# Mutating a nanobody against a DUF2470 protein

The target is a DUF2470 domain-containing protein from Gemmatimonadota, possibly just one domain of it: MTTETTSALAPADVLAATRDFFLGDDRMVDAWVDTESDTHIAFCTFRGNLSVAAFPDPAGPDGTRIRVTTLREEGIVPRLLAYLALAHARPSNVGP

The starting binder is a nanobody of 121 residues: QVQLQESGGGLVQPGGSLRLSCAASGRTDGIILMSWFRQAPGKEREFVATAFVVFDMEFYADSVQGRFTVSRDNAKNTVYLQMNSLKPEDTAVYYCAIDKPEDDGYFYYYWGQGTQVTVSS

Co-folded model of the target and the binder:
Amino acid sequence: MTTETTSALAPADVLAATRDFFLGDDRMVDAWVDTESDTHIAFCTFRGNLSVAAFPDPAGPDGTRIRVTTLREEGIVPRLLAYLALAHARPSNVGP
Amino acid sequence: QVQLQESGGGLVQPGGSLRLSCAASGRTDGIILMSWFRQAPGKEREFVATAFVVFDMEFYADSVQGRFTVSRDNAKNTVYLQMNSLKPEDTAVYYCAIDKPEDDGYFYYYWGQGTQVTVSS
Repeated sequence: MTTETTSALAPADVLAATRDFFLGDDRMVDAWVDTESDTHIAFCTFRGNLSVAAFPDPAGPDGTRIRVTTLREEGIVPRLLAYLALAHARPSNVGP
Repeated sequence: QVQLQESGGGLVQPGGSLRLSCAASGRTDGIILMSWFRQAPGKEREFVATAFVVFDMEFYADSVQGRFTVSRDNAKNTVYLQMNSLKPEDTAVYYCAIDKPEDDGYFYYYWGQGTQVTVSS
């Protein structure tokens, strides 16, 4: 599965929040980093994998295009997207 | 506590359509996602579709993309799943789920009892 969305977070902040979603102390997802760069982070899970790429969005000022690709972790994707959206807007700490 | 009531399941022929409904009641404040999952006999529960509560966005598993449509009635805390072009492989118990982050920072799913969908001649 591959899906795309946009974010008001800068690309680096999208990747940092993604890392926090999977590796933060208050998340219940067993995952570990496979590869990482300035534009993506990829995780292995017990069941499969998930990767997030974040790029400047050339179409407008809201800033960032996000691409999520997964093998067998489709159910995690909407939770991740909600976490990323809330990380921008939430007045209290959502993750670490 | 949150209670979820699914309805709309049944028996349908291949190529047919069904519309599932799920109404959330009780402590419904803070819901961020309303989702559908399904489980066929002998298989793991799998993701089907999600409607985001906080913004106008829907998300679908690859297996149902273009055939199923998820929607919400915000006033009723109700999520719907319109299932078109149904196939025998869509046969499963369909579960409604809502997702709330709690003060401890964990995401929690709250699940309905499920409704049976059977696609067969």

The site centres on a helical stretch of the target from E74 to L86, where P78, L81, A82 and Y83 offer a largely nonpolar surface around the charged R79. Nearby lie an N-terminal strand, including M1 and T3, and a loop containing D25 and D26. The nanobody meets this surface with all three CDR loops and some framework. Numbering runs sequentially along each chain and follows no antibody scheme.

All structures and effects here come from computational prediction, and none has been checked by experiment. Each round mutates the reference, meaning the best design so far, and is compared with it.

1. What happens with I32F/D104T? The binder's I32, in CDR1, rests against target L86, while D104 in CDR3 has no lasting contact. The pair is expected to hurt, and the reference stays. The variant cannot be placed reliably on the target. A phenylalanine ring may be too bulky beside L86, though the loss of the aspartate could also matter.

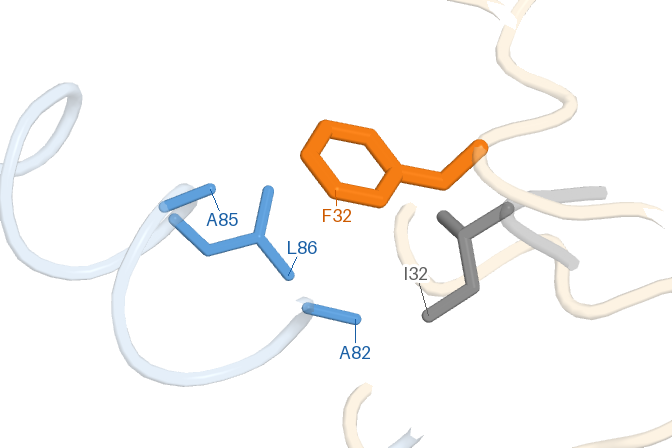
I32F beside target A82, A85 and L86, with the old side chain in gray, the new one in orange and target residues in blue. The close-ups each come from a single predicted structure, whose polar contacts are dashed; only those that persist from model to model count as bonds in the text.

2. How does L33E/D104H fare? The binder's L33, also in CDR1, lies against target P78, R79 and A82, and D104 again has no regular partner. These mutations are expected to hurt badly, leaving the binding geometry uncertain. Glutamate could in principle pair with R79, but burying a charge against proline and alanine is probably costly. The histidine's share is unknown.

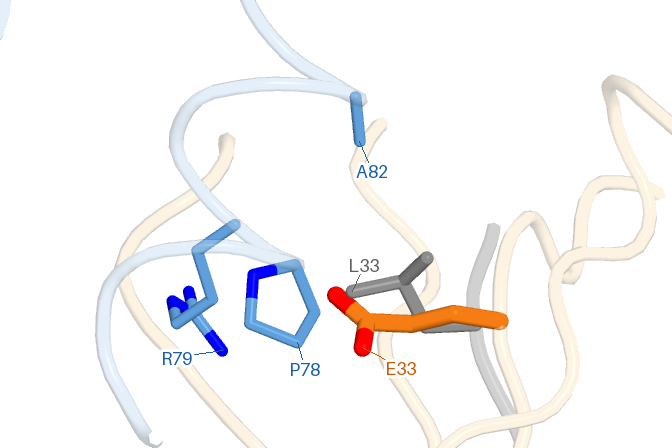
L33E with target P78, R79 and A82.

3. What does D99R do alone? In CDR3, the binder's D99 forms a salt bridge with target R79. The swap is expected to hurt severely, and no dependable complex emerges. With only one mutation the inference is fairly direct: an attraction between opposite charges gives way to a longer, positive side chain facing another arginine.

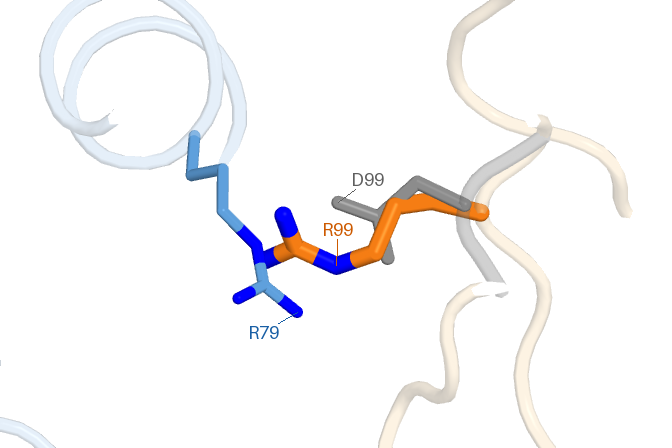
D99R laid onto the reference pose, next to target R79.

4. What about T50I/F107W? The binder's T50, in CDR2, sits against target P78. In CDR3, F107 touches target Y83 and makes a backbone hydrogen bond to R79. Together the mutations are expected to hurt a great deal, and the nanobody's position becomes unclear. Both side chains grow, so crowding at either spot is plausible.

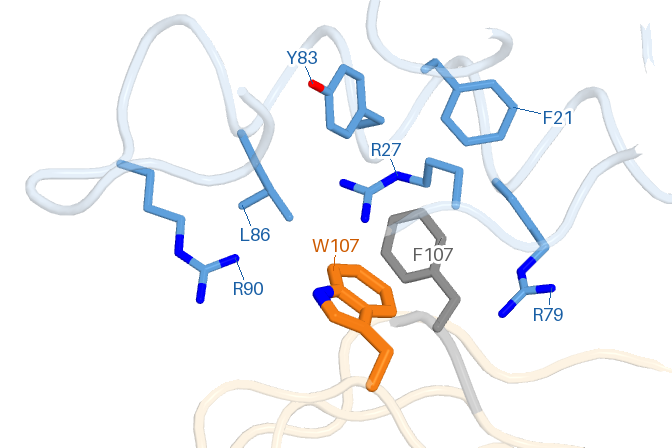
F107W laid onto the reference pose, among target F21, R79, Y83 and L86.

5. How does T50V/F107Y compare? The same binder residues change: T50 at target P78, and F107 at target R79 and Y83. This pair is also expected to hurt badly, with no trustworthy placement. Valine is about the size of threonine, so bulk at position 50 is a poor explanation here. Threonine's hydroxyl may matter, or tyrosine's added hydroxyl may fit poorly, and the round cannot separate the two.

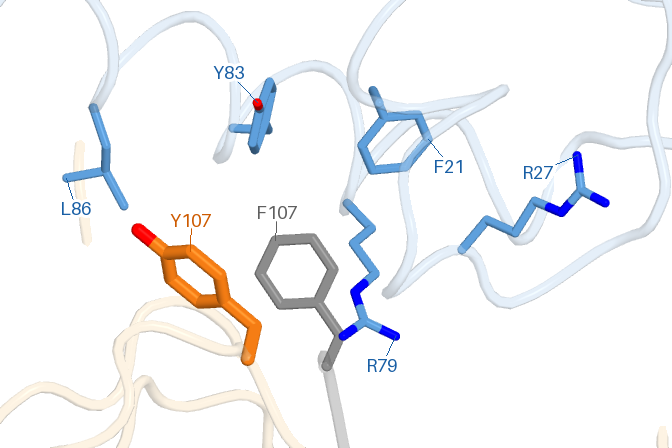
F107Y near target F21, R79, Y83 and L86.

6. Where does F59T/D99G lead? The binder's F59, in CDR2, spans target M1, T3, V77 and P78, while D99 holds the salt bridge to R79. The combination is expected to hurt heavily, and the model settles on no clear arrangement. Threonine probably covers much less surface than the ring, and glycine gives up the charge while loosening the backbone. Either could account for the loss.

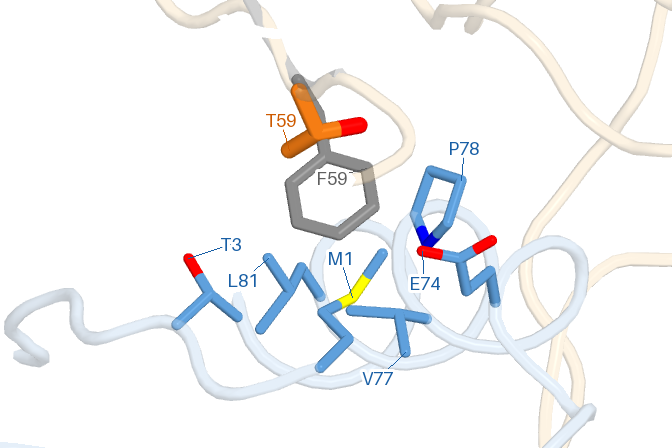
F59T laid onto the reference pose, with target M1, T3, V77 and P78.

7. What comes of V54I? The binder's V54 lies in CDR2 and makes no consistent contact with the target. The mutation is expected to help, and it joins the reference. Isoleucine now touches target A82 and L86. Its extra carbon seems to close a small gap to the nonpolar face of the helix while keeping valine's branched shape.

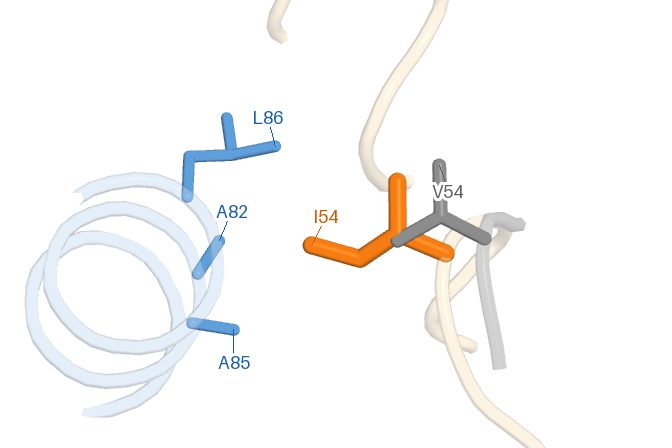
V54I beside target A82, A85 and L86.

8. How does T50I/Y106V play out? The binder's T50 contacts target P78, and Y106 in CDR3 leans on the target loop at D25 and D26. The pair is expected to hurt greatly, and the predicted docking is unreliable. Valine may be too short to reach the loop. T50I also appeared in round 4, which casts suspicion on it without isolating it.

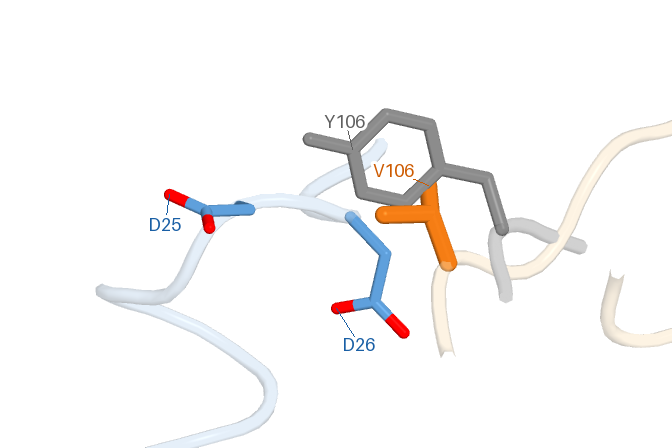
Y106V with target D25 and D26.

9. What is the effect of T50D/F52L? Both binder residues lie in CDR2 and touch target P78, and F52 also reaches L81 and A82. The change is expected to hurt badly, leaving no credible bound structure. Aspartate would bring a charge up against the proline, and leucine lacks the flat ring that lay along the helix. Both are plausible costs.

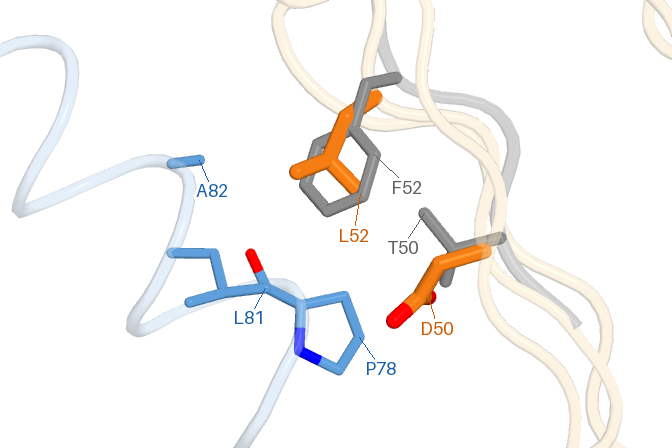
T50D/F52L laid onto the reference pose, facing target P78, L81 and A82.

10. And L33I/F52I? In this reference, the binder's L33 meets target P78 and R79, while F52 meets P78, L81 and A82. These mutations are expected to hurt severely, and the complex again loses definition. Both new residues are hydrophobic, so nonpolar character alone appears insufficient. Isoleucine branches close to the backbone, and that shape may not suit one or both positions.

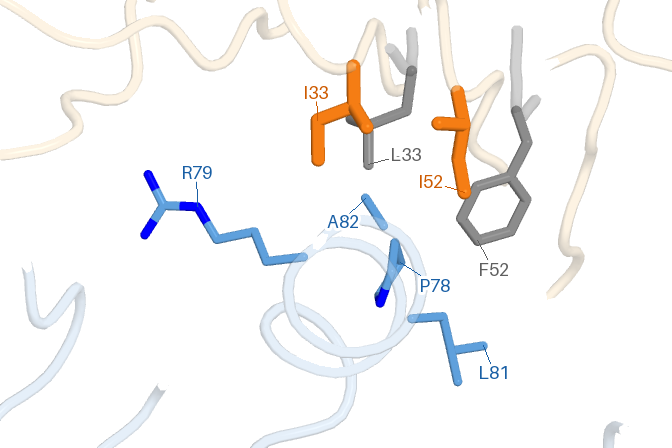
L33I/F52I against target P78, R79, L81 and A82.

11. What follows from F59Y/Y106N? The binder's F59 covers target M1, T3, V77 and P78, and Y106 lies against D25 and D26. The pair is expected to hurt, so the reference still carries only V54I. Tyrosine at 59 keeps the same partners, but N106 only grazes D26, and the binder's Y109 picks up target M28. Lost coverage of the loop is the likelier cause, although the new hydroxyl at 59 may contribute.

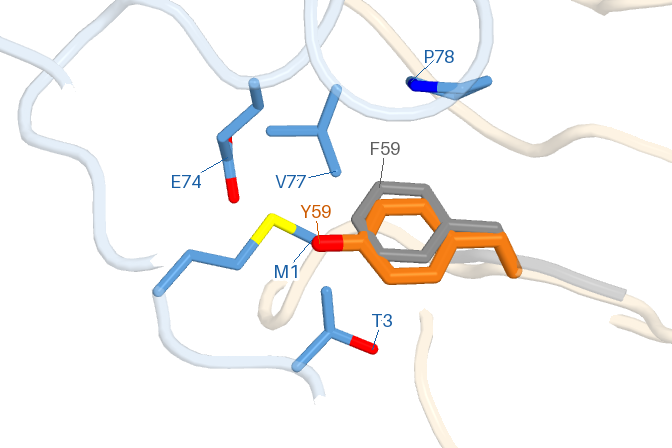
F59Y with target M1, T3, V77 and P78.

12. What does F107M do by itself? Here the binder's F107 rests on target Y83 and L86. The mutation is expected to make little difference and is not kept. Methionine only brushes target M28 and R79, so the contacts do not explain why the design holds up. The result does suggest that a ring is not essential here.

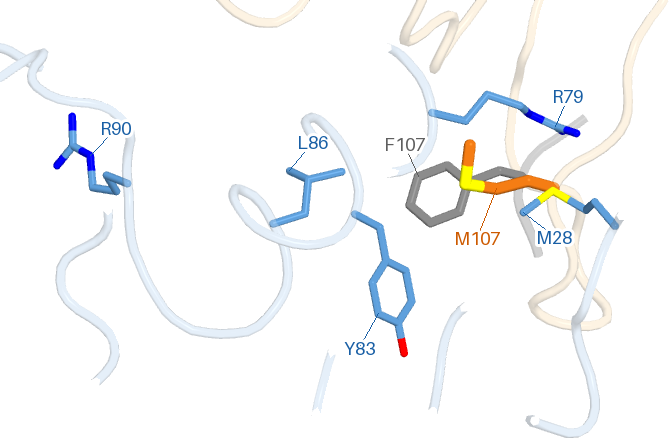
F107M among target M28, R79, Y83 and L86.

13. How does Y108K/Y109R turn out? In the binder's CDR3, Y108 has no stable contact and Y109 lies against target R79. The pair is expected to help, and both mutations enter the reference. K108 stays clear of the target, while R109 puts a positive charge near R79, which would normally be unfavorable. Elsewhere, binder L33 gains target A82, Y106 gains M28, and F107 regains its backbone hydrogen bond to R79, while F52 loses A82 and I54 loses L86. The new side chains offer no obvious explanation, so the benefit may come from CDR3 settling differently.

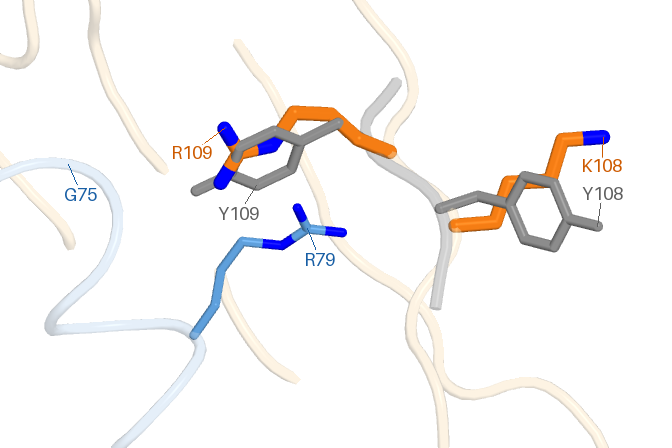
Y108K/Y109R near target G75 and R79.

14. What happens to this reference with D99R/F107D? The binder's D99 lies against target R79 and forms a salt bridge with it. F107 now contacts target M28, R79, A82, Y83 and L86, besides making its backbone hydrogen bond. The mutations are expected to hurt badly, and no reliable placement remains. D99R was damaging alone in round 3 and may be enough to explain this, though aspartate is also an unlikely match for the mostly nonpolar surroundings of position 107.

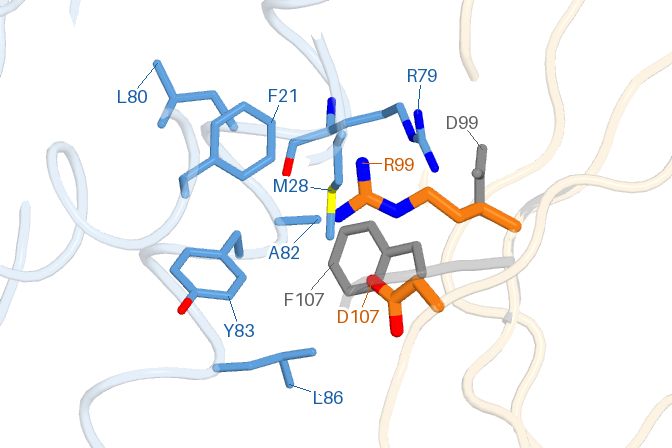
D99R/F107D laid onto the reference pose, with target M28, R79, A82, Y83 and L86.

15. What about F55I/F107L? The binder's F55, in CDR2, touches target A85, and F107 sits among M28, R79, A82, Y83 and L86. This pair is expected to hurt. I55 has no lasting contact, and L107 keeps R79, A82 and L86 but loses M28, Y83 and the hydrogen bond. Binder F47, F52 and I54 also let go of target P78, L81 and A82, respectively. The fit along the helix seems to loosen, but since methionine was tolerated at 107, losing that ring need not be the cause.

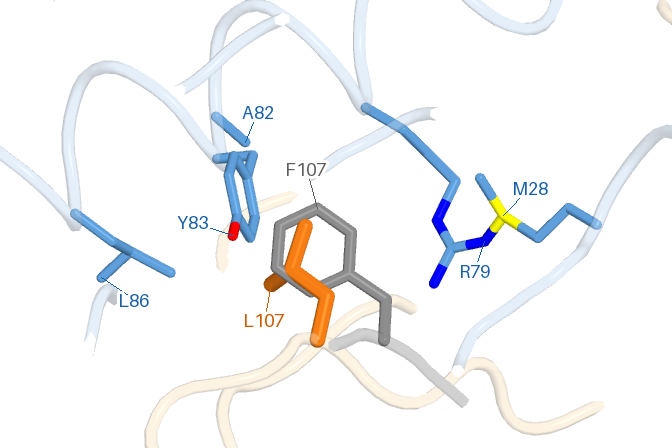
F107L with target M28, R79, A82, Y83 and L86.

16. What does I32V/M57R bring? The binder's I32 touches target L86, and M57 in CDR2 has no regular partner. The pair is expected to help and becomes part of the reference. R57 hydrogen bonds to target T3 and the backbone of E4. V32 only skims L86, while binder I54 recovers its contact there. Arginine's long reach and polar tip seem well suited to the N-terminal strand, though the smaller valine may also contribute.

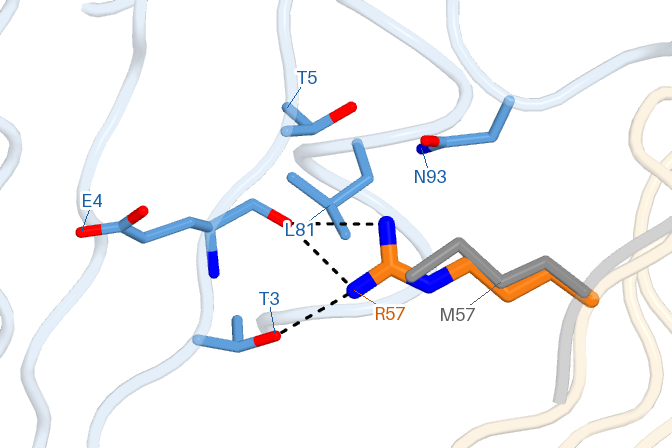
M57R beside target T3, E4 and T5.

The best design overall carries I32V/V54I/M57R/Y108K/Y109R: QVQLQESGGGLVQPGGSLRLSCAASGRTDGIVLMSWFRQAPGKEREFVATAFVIFDREFYADSVQGRFTVSRDNAKNTVYLQMNSLKPEDTAVYYCAIDKPEDDGYFKRYWGQGTQVTVSS

Its predicted interface is confident and far better than that of the start. In it, binder E102 also forms a salt bridge with target R27, and Y106 hydrogen bonds to the backbone of target D20.

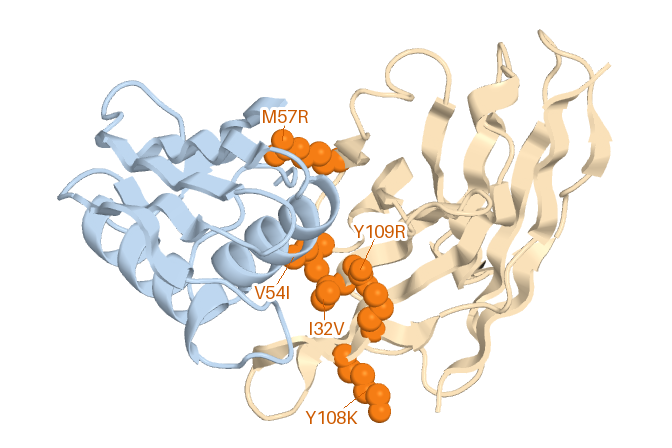
The whole final complex, with the target in pale blue, the binder in pale orange and the side chains that differ from the start as orange spheres.

For this target, the predictions favor a closely fitted, mostly nonpolar surface over the helix. Binder L33, F47, T50, F52 and F59 surround target P78, while I54 and F55 extend the cover toward A85 and L86. The isoleucine at 54 is the only gain traced to a single mutation. Every variant that changed 33, 50 or 52 fared much worse, though always with a second mutation, so leucine, threonine and phenylalanine remain the safest choices there.

Around that core, the predictions favor an acidic residue at binder position 99 facing target R79, a tyrosine at 106 reaching the neighbouring loop, and a large nonpolar residue at 107, where phenylalanine and methionine performed alike. A long hydrogen bond donor at 57 appears to suit the target's N-terminal strand, with V32 as its companion, and K108 and R109 are supported only as a pair. The clearest thing to avoid is a positive charge at 99. Charges within the nonpolar core and smaller replacements for the rings at 52, 55, 59 and 106 also look unfavorable, on the weaker evidence of paired mutations.